The target was restriction endonuclease subunit R from Flavobacteriales.

Target sequence: MQLPELNFPVKYQFRLRKRENHPSIFCPLRKKWLVLTPEEWVRQHIIQYLIQNKNYSLTSMKAEHPVHINGLNQRIDLLVYSKSTPLILIECKKPSVPITQKTLDQAMRYNLIIKAKYIYLSNGFQHIIAEVNQTEQEGLIFHQELPSLSDFPA

Starting minibinder: MKLTREERSLYEHIKLFGPAYEKEYREFKRYAKKHGIEPTLESFARYLMNLIKKRGIGNYLRFR

Predicted starting complex, target first:
Amino acid sequence: MQLPELNFPVKYQFRLRKRENHPSIFCPLRKKWLVLTPEEWVRQHIIQYLIQNKNYSLTSMKAEHPVHINGLNQRIDLLVYSKSTPLILIECKKPSVPITQKTLDQAMRYNLIIKAKYIYLSNGFQHIIAEVNQTEQEGLIFHQELPSLSDFPA
Amino acid sequence: MKLTREERSLYEHIKLFGPAYEKEYREFKRYAKKHGIEPTLESFARYLMNLIKKRGIGNYLRFR
């Protein structure tokens, strides 16, 4: 099976299998086989990018983290922690979906609860990295690179 | 039609994931009819890439 490339530093290896109904991909974070969808393909690339290129461990990540906003239950695609503190809030979209201001605004609403230092948005072709200042007056600082684990003192 | 590397990658996504792009393809067909574009997988991939670039915000990571 030839799989389409996404805009990431390397071509990662994945565990794939084919079932009668649909192809599946193994998620090492959730430790189970998932239906291979365009969005899951992006999400699995982000997981590998975090591990291989930014040196985060799977134990520092959580998938599908619940968040409760305005009486509604929502889920955040991925969270990365530094020790016990939320560091990166991650939302991914399938490749055909532009990453827009509305996408960023929604992630910022989740971050009112989560309080991560960084927001990472991606559709696999576009990648937006924003540092969240502690005050509303300072807004967001956009970066060209996601922080790696080595950027933080032990 | 000659596609850029990025458009080619998106083309391959559409081919592989077919049904997952059905809604976008219906929207594209309406756009194509209004603008006199022949609706092919190649023109669809170009349409989507242009939409991403036009409506996208912020910095793009350029991996090497």

All structures and outcomes here are model predictions, and none was tested in the lab.

The first step combined L16I and F17L in the binder's first helix, and predicted binding was greatly diminished. L16 had rested on target L3 and P4, while the F17 ring lay against target L36, T37, P38 and W41. The variant could not be placed reliably on the target. Both swaps kept hydrophobic character, so shape may have been the issue: leucine lacks the flat face of a ring, and β-branched isoleucine is less comfortable in a helix. The starting design remained the parent.

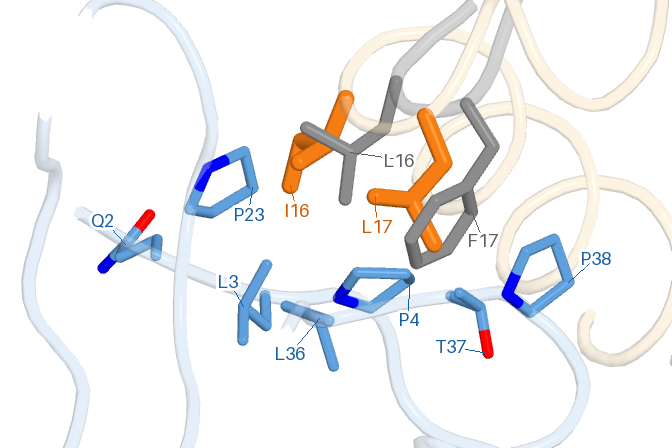
L16I and F17L near target L3, P4, L36, T37 and P38, with old side chains in gray, new ones in orange and target residues in blue. Throughout, dashed lines are the polar contacts of just the one model drawn; the discussion ignores those that don't recur across predictions.

Next came Y21W, also in the first helix, which was predicted to make a much worse binder. The tyrosine had sat against target P38 and S96, and with tryptophan no dependable binding mode emerged. The larger indole may not have fitted there, or the tyrosine hydroxyl may have been missed.

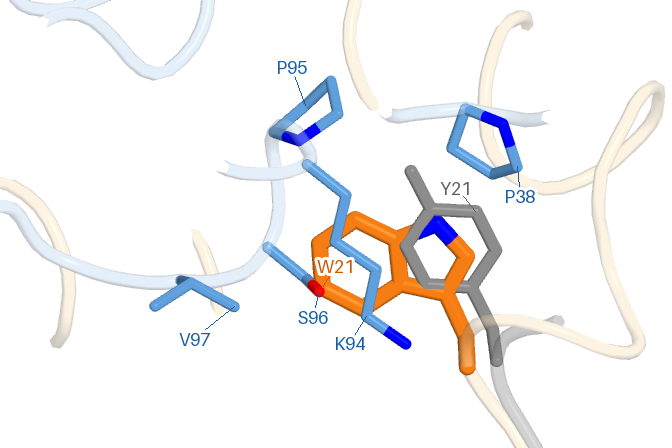
Y21W laid onto the parent's pose, beside target P38, K94, P95 and S96.

The model suggested that N59K with R64F, both in the binder's C-terminal tail, greatly enhanced recognition of the target. R64 had only grazed target P9, whereas F64 packed against target N7 and hydrogen-bonded to it through the backbone. K59 gave up the asparagine's contact with target Q144 and found no lasting replacement, and binder L51 came off target P98. The tail may have settled more favorably, but neither swap can take the credit alone. Both were carried forward in the new parent.

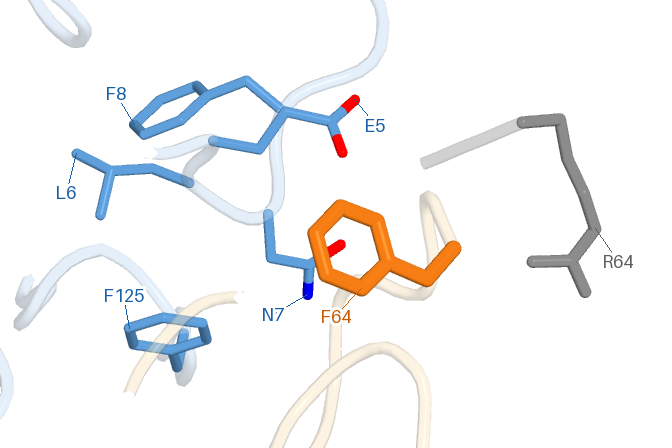
R64F near target L6, N7 and F8, with the old binder laid onto the new pose.

With R55E, in the second helix, predicted affinity came out far behind the parent's. Glutamate touched target P98 just as arginine had. Elsewhere, binder S9 and H13 gained hydrogen bonds to the backbone of target E5, and H13 traded target P38 for L6. These contacts do not explain so large a drop, though the charge reversal may have contributed. The swap was dropped.

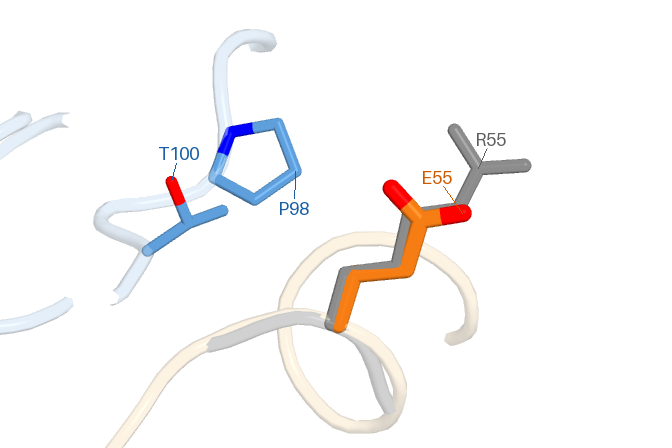
R55E beside target P98 and T100.

Modeling suggested that upon E6K, early in the first helix, the binder lost much of its affinity. The lysine lay against target F125, which the glutamate had hardly reached, and binder S9 gained a hydrogen bond to the backbone of target E5. However, binder F17 lost its contact with target W41. One reading is that the helix shifted at the expense of that aromatic packing. The parent kept E6.

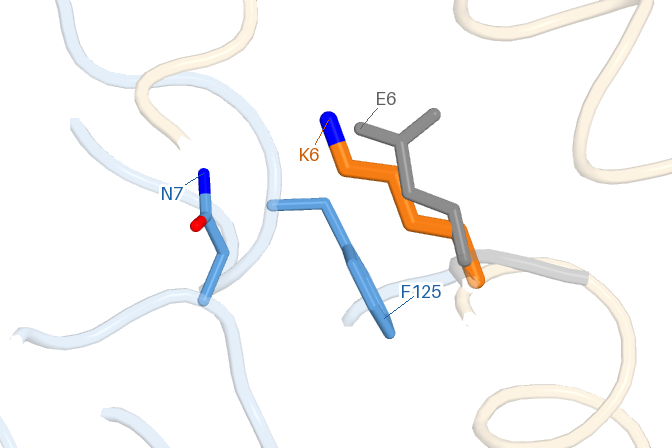
E6K near target N7 and F125.

In the double mutant F17K and F64L, predicted binding fell sharply, and the model found no convincing complex. Lysine put a charge where the F17 ring had covered the largely nonpolar patch of target L36, T37, P38 and W41. Leucine replaced the tail residue that had met target N7. The lysine seems the likelier culprit on chemical grounds, but this step did not separate the two, and neither was kept.

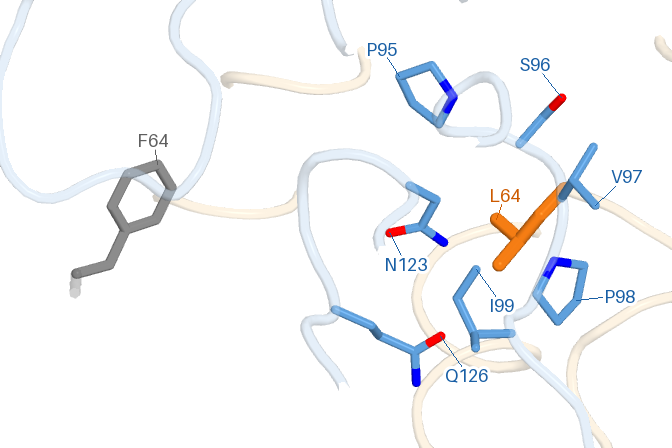
F64L laid onto the parent's pose, with target P95, S96, P98, I99 and Q126 drawn.

L10M, in the first helix, gave what the model rated a better binder. Leucine had touched only target F125, while methionine kept that contact and also reached target P95. Its longer, unbranched side chain presumably let it cover both nonpolar rings. L10M joined N59K and R64F in the parent.

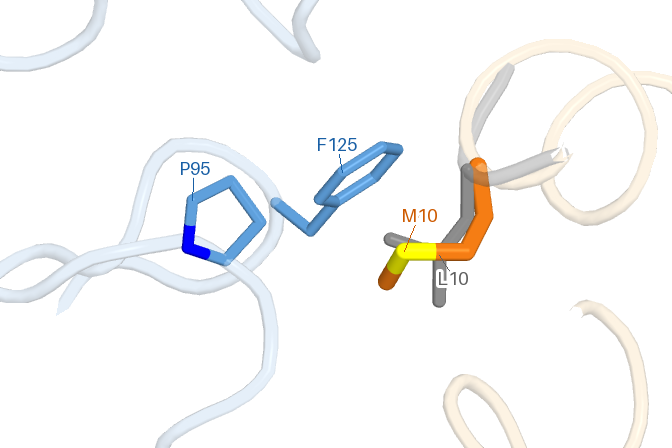
L10M against target P95 and F125.

According to the model, the tail swaps Y60E and F64I left recognition about unchanged. E60 abandoned the tyrosine's contact with target F142. In this parent, F64 lay among target N7, F8, P9, Y49 and H127. Isoleucine kept F8, Y49 and H127 and added target Y120, while binder R62 gained a backbone hydrogen bond to target N7. The tail seemed able to compensate, but with no net gain the parent stayed.

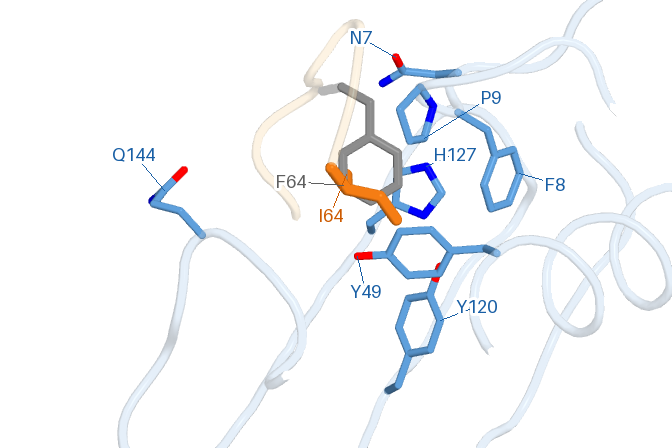
F64I among target F8, Y49, Y120 and H127.

For I52G with I57Y, predicted affinity trailed the parent's by a wide margin. I52, in the second helix, had packed against target S96, P98, F125 and Q126, and glycine retained only the backbone hydrogen bond to Q126. In the following loop, Y57 preserved the main-chain bond to target I99 and the contacts with T100, Q101 and L104. It gained packing on target F142 and a hydrogen bond to Q101, but lost packing on I99 and I128. Binder L61 and F63 also gained backbone bonds to target N7. Stripping hydrophobic bulk from position 52 plausibly outweighed these gains, though the tyrosine may have shared the blame.

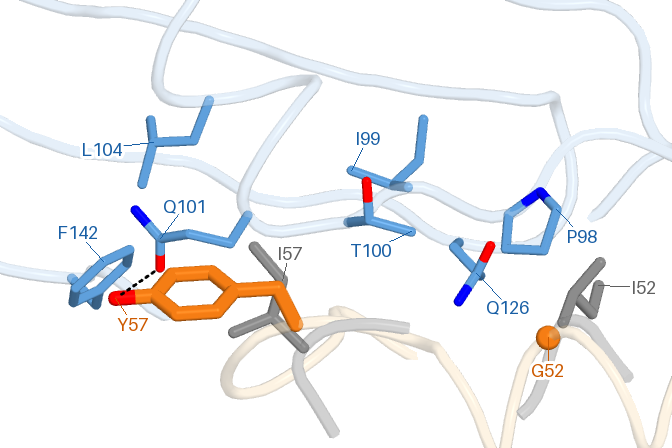
I52G and I57Y near target P98, I99, Q101, L104, Q126 and F142.

After Y60D and F64R, the modeled binder retained roughly the same affinity. D60 made no persistent contact in place of the one with target F142. R64 gave up the phenylalanine's packing, instead touching target E145 and forming a backbone hydrogen bond with target Y49, while binder F63 picked up target Y120 and I129. Arginine had been the starting residue at 64, so the earlier gain from N59K and R64F cannot simply be put down to the ring. The parent was unchanged.

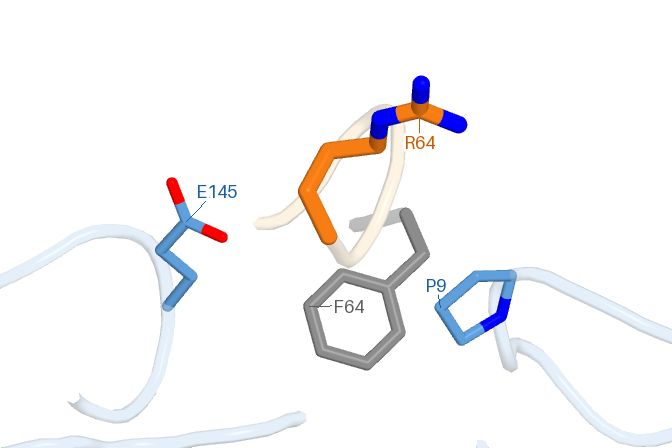
F64R near target P9 and E145, with the old binder laid onto the new pose.

The mutant carrying I57A and Y60F showed diminished binding in the prediction. F60 still lay on target F142, as the tyrosine had. A57 held the main-chain hydrogen bond to target I99 but lost the isoleucine's packing against I99, T100, Q101, L104 and I128. Since position 60 had tolerated harsher swaps in other pairs, the shortened side chain at 57 was the more likely cause. Neither swap was adopted.

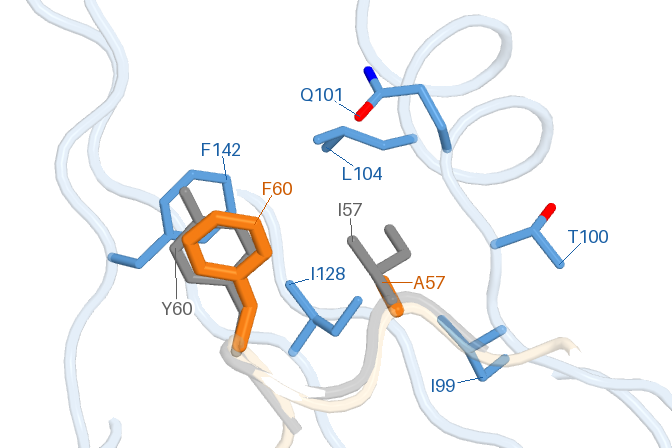
I57A and Y60F near target I99, Q101, L104, I128 and F142.

I52R on its own was predicted to bind far less well. Arginine still touched target S96, P98, F125 and Q126, and it exchanged the backbone hydrogen bond with Q126 for a bond to the backbone of target P95. Binder H13 also gained a hydrogen bond to the backbone of target E5, and Y60 reached target I128. The contacts alone did not account for the loss. A likely reason is that this site suits a compact hydrophobe, and partly burying a charge there was costly.

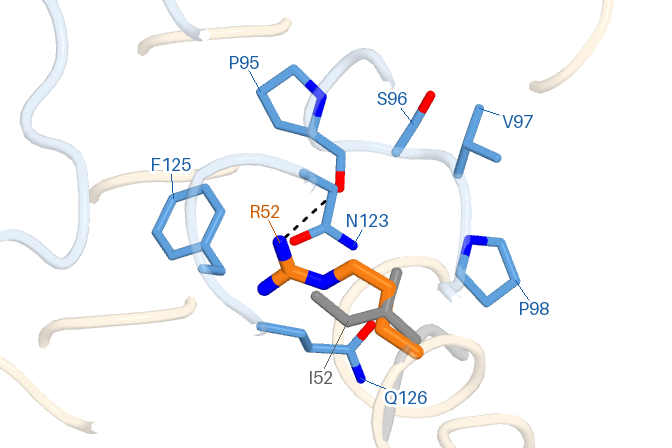
I52R among target P95, S96, P98, F125 and Q126.

The model indicated that G56M, just past the second helix, hindered recognition. Glycine had only brushed target P98 and I99, while methionine packed against target Q126, so the added contact did not explain the result. Glycines at helix ends often adopt backbone angles that strain other residues, and this one may have helped position binder I57. It stayed in the parent.

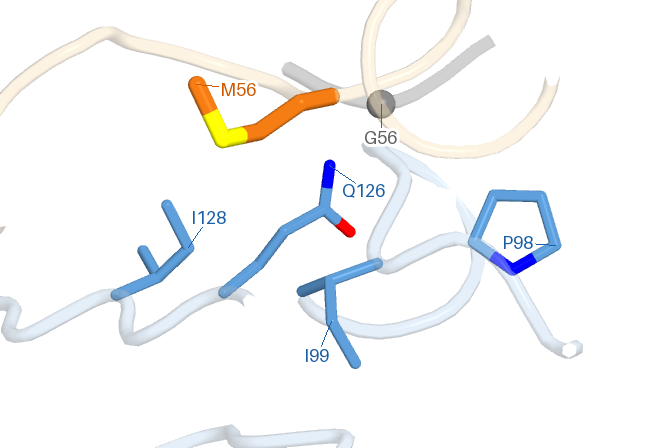
G56M near target P98, I99, Q126 and I128.

Pairing F17Y with I57N put predicted affinity far below the parent's, with no trustworthy placement on the target. Tyrosine added a hydroxyl to the ring that had faced target L36, P38 and W41. Asparagine put an amide where isoleucine had met target I99, L104 and I128. Both swaps brought polarity to mostly nonpolar sites, and either could have been responsible.

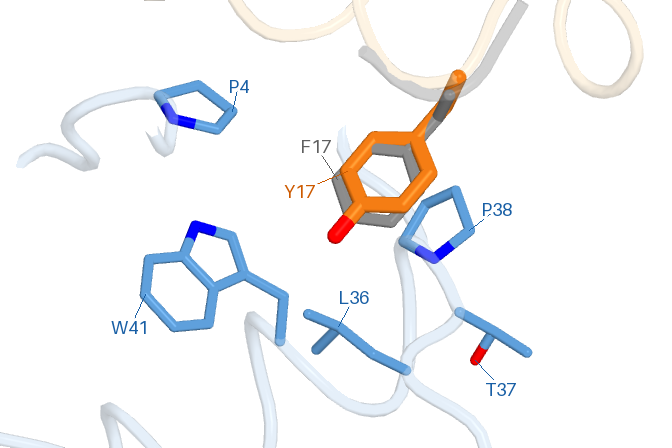
F17Y near target L36, T37, P38 and W41.

Upon F17Y with Y21W, modeling again suggested a heavy loss of affinity and gave no well-defined complex. These binder residues sat about one helical turn apart and both touched target P38, with Y21 also lying against target K94 and S96. Y21W had already been very damaging alone in the starting design, so this step said little about F17Y itself.

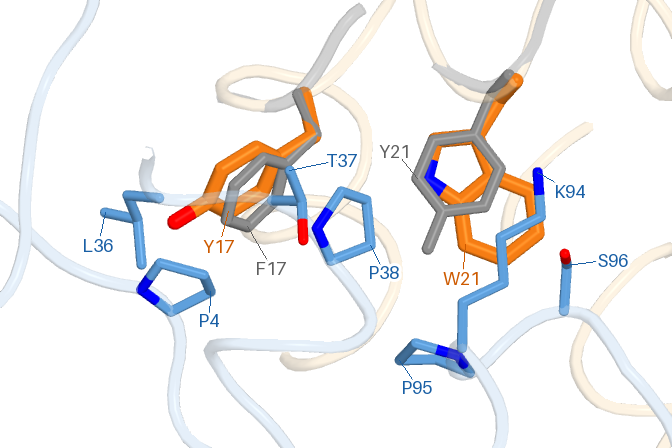
F17Y and Y21W laid onto the parent's pose, near target L36, P38, K94 and S96.

E24Y, further along the first helix, left binding severely weakened in the model. The glutamate had formed a salt bridge with target K94 and a hydrogen bond with target S96. A bulky, neutral tyrosine could not supply that charge pairing, which probably explains why the variant found no reliable position on the target.

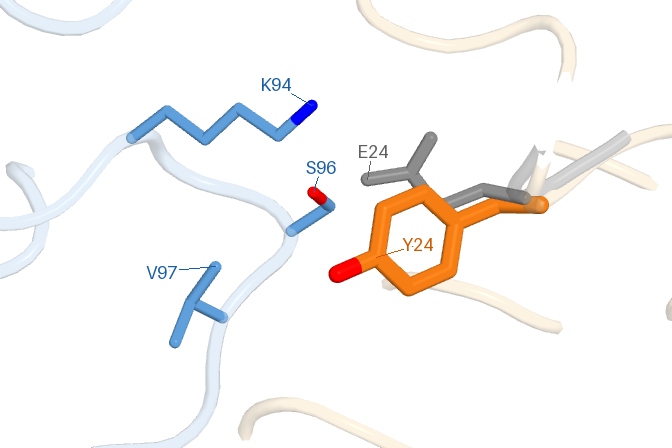
E24Y laid onto the parent's pose, beside target K94, S96 and V97.

I52S with I57A made a much poorer binder by the model's estimate. S52 hydrogen-bonded to target N123 and the backbone of target P95, but lost the isoleucine's packing on S96, P98, F125 and Q126. A57 had no consistent contact, not even the main-chain bond to target I99, and binder R55 left target P98. The new polar bonds apparently could not make up for the lost hydrophobic packing, and the parent stood.

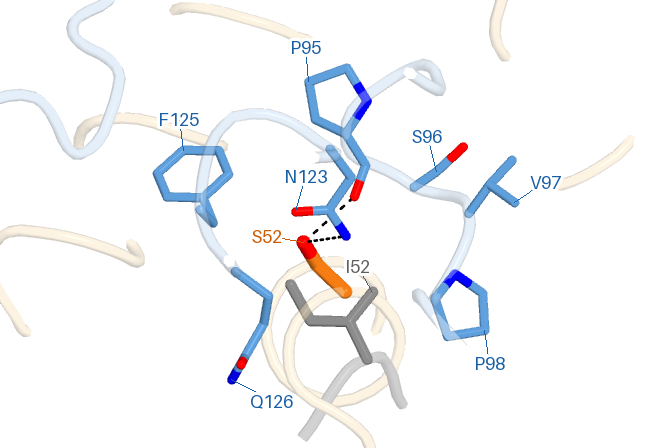
I52S near target P95, S96, P98, N123, F125 and Q126.

The best design overall carried L10M, N59K and R64F. It was predicted to bind far better than the start, with a confidently modeled interface.

Final sequence: MKLTREERSMYEHIKLFGPAYEKEYREFKRYAKKHGIEPTLESFARYLMNLIKKRGIGKYLRFF

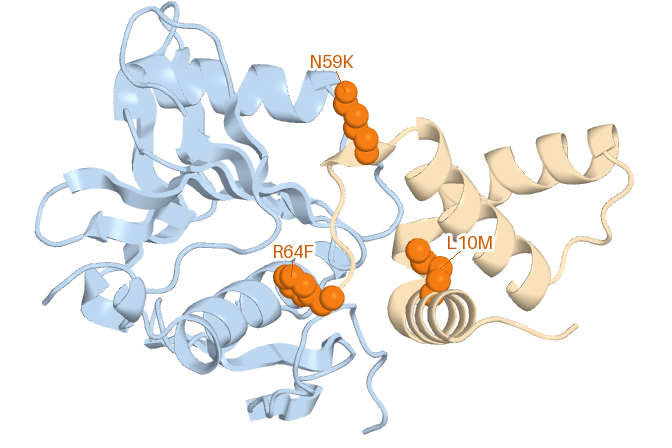
The final complex, with the target in pale blue, the binder in pale orange and the side chains that differ from the start as orange spheres.

For this target, the predictions favored a first helix presenting methionine at 10 to target P95 and F125, tyrosine rather than tryptophan at 21 to target P38, and glutamate at 24 to target K94 and S96. They also pointed to phenylalanine at 17, against target L36, P38 and W41, although it was never swapped alone. Further along the binder, they favored isoleucine at 52 against target P98 and F125, and glycine at 56. Isoleucine also looked best at 57, packing on target L104 and I128 while its backbone paired with target I99, though that evidence came only from double swaps.

The tail was more forgiving: N59K and R64F helped as a pair, yet positions 60 and 64 accepted quite different side chains when changed together. The predictions argued against charged, polar or tiny residues at the hydrophobic anchors, and against reversing the charge of binder E6 or R55. Extra contacts elsewhere did not rescue designs that had given up packing at 17, 52 or 57.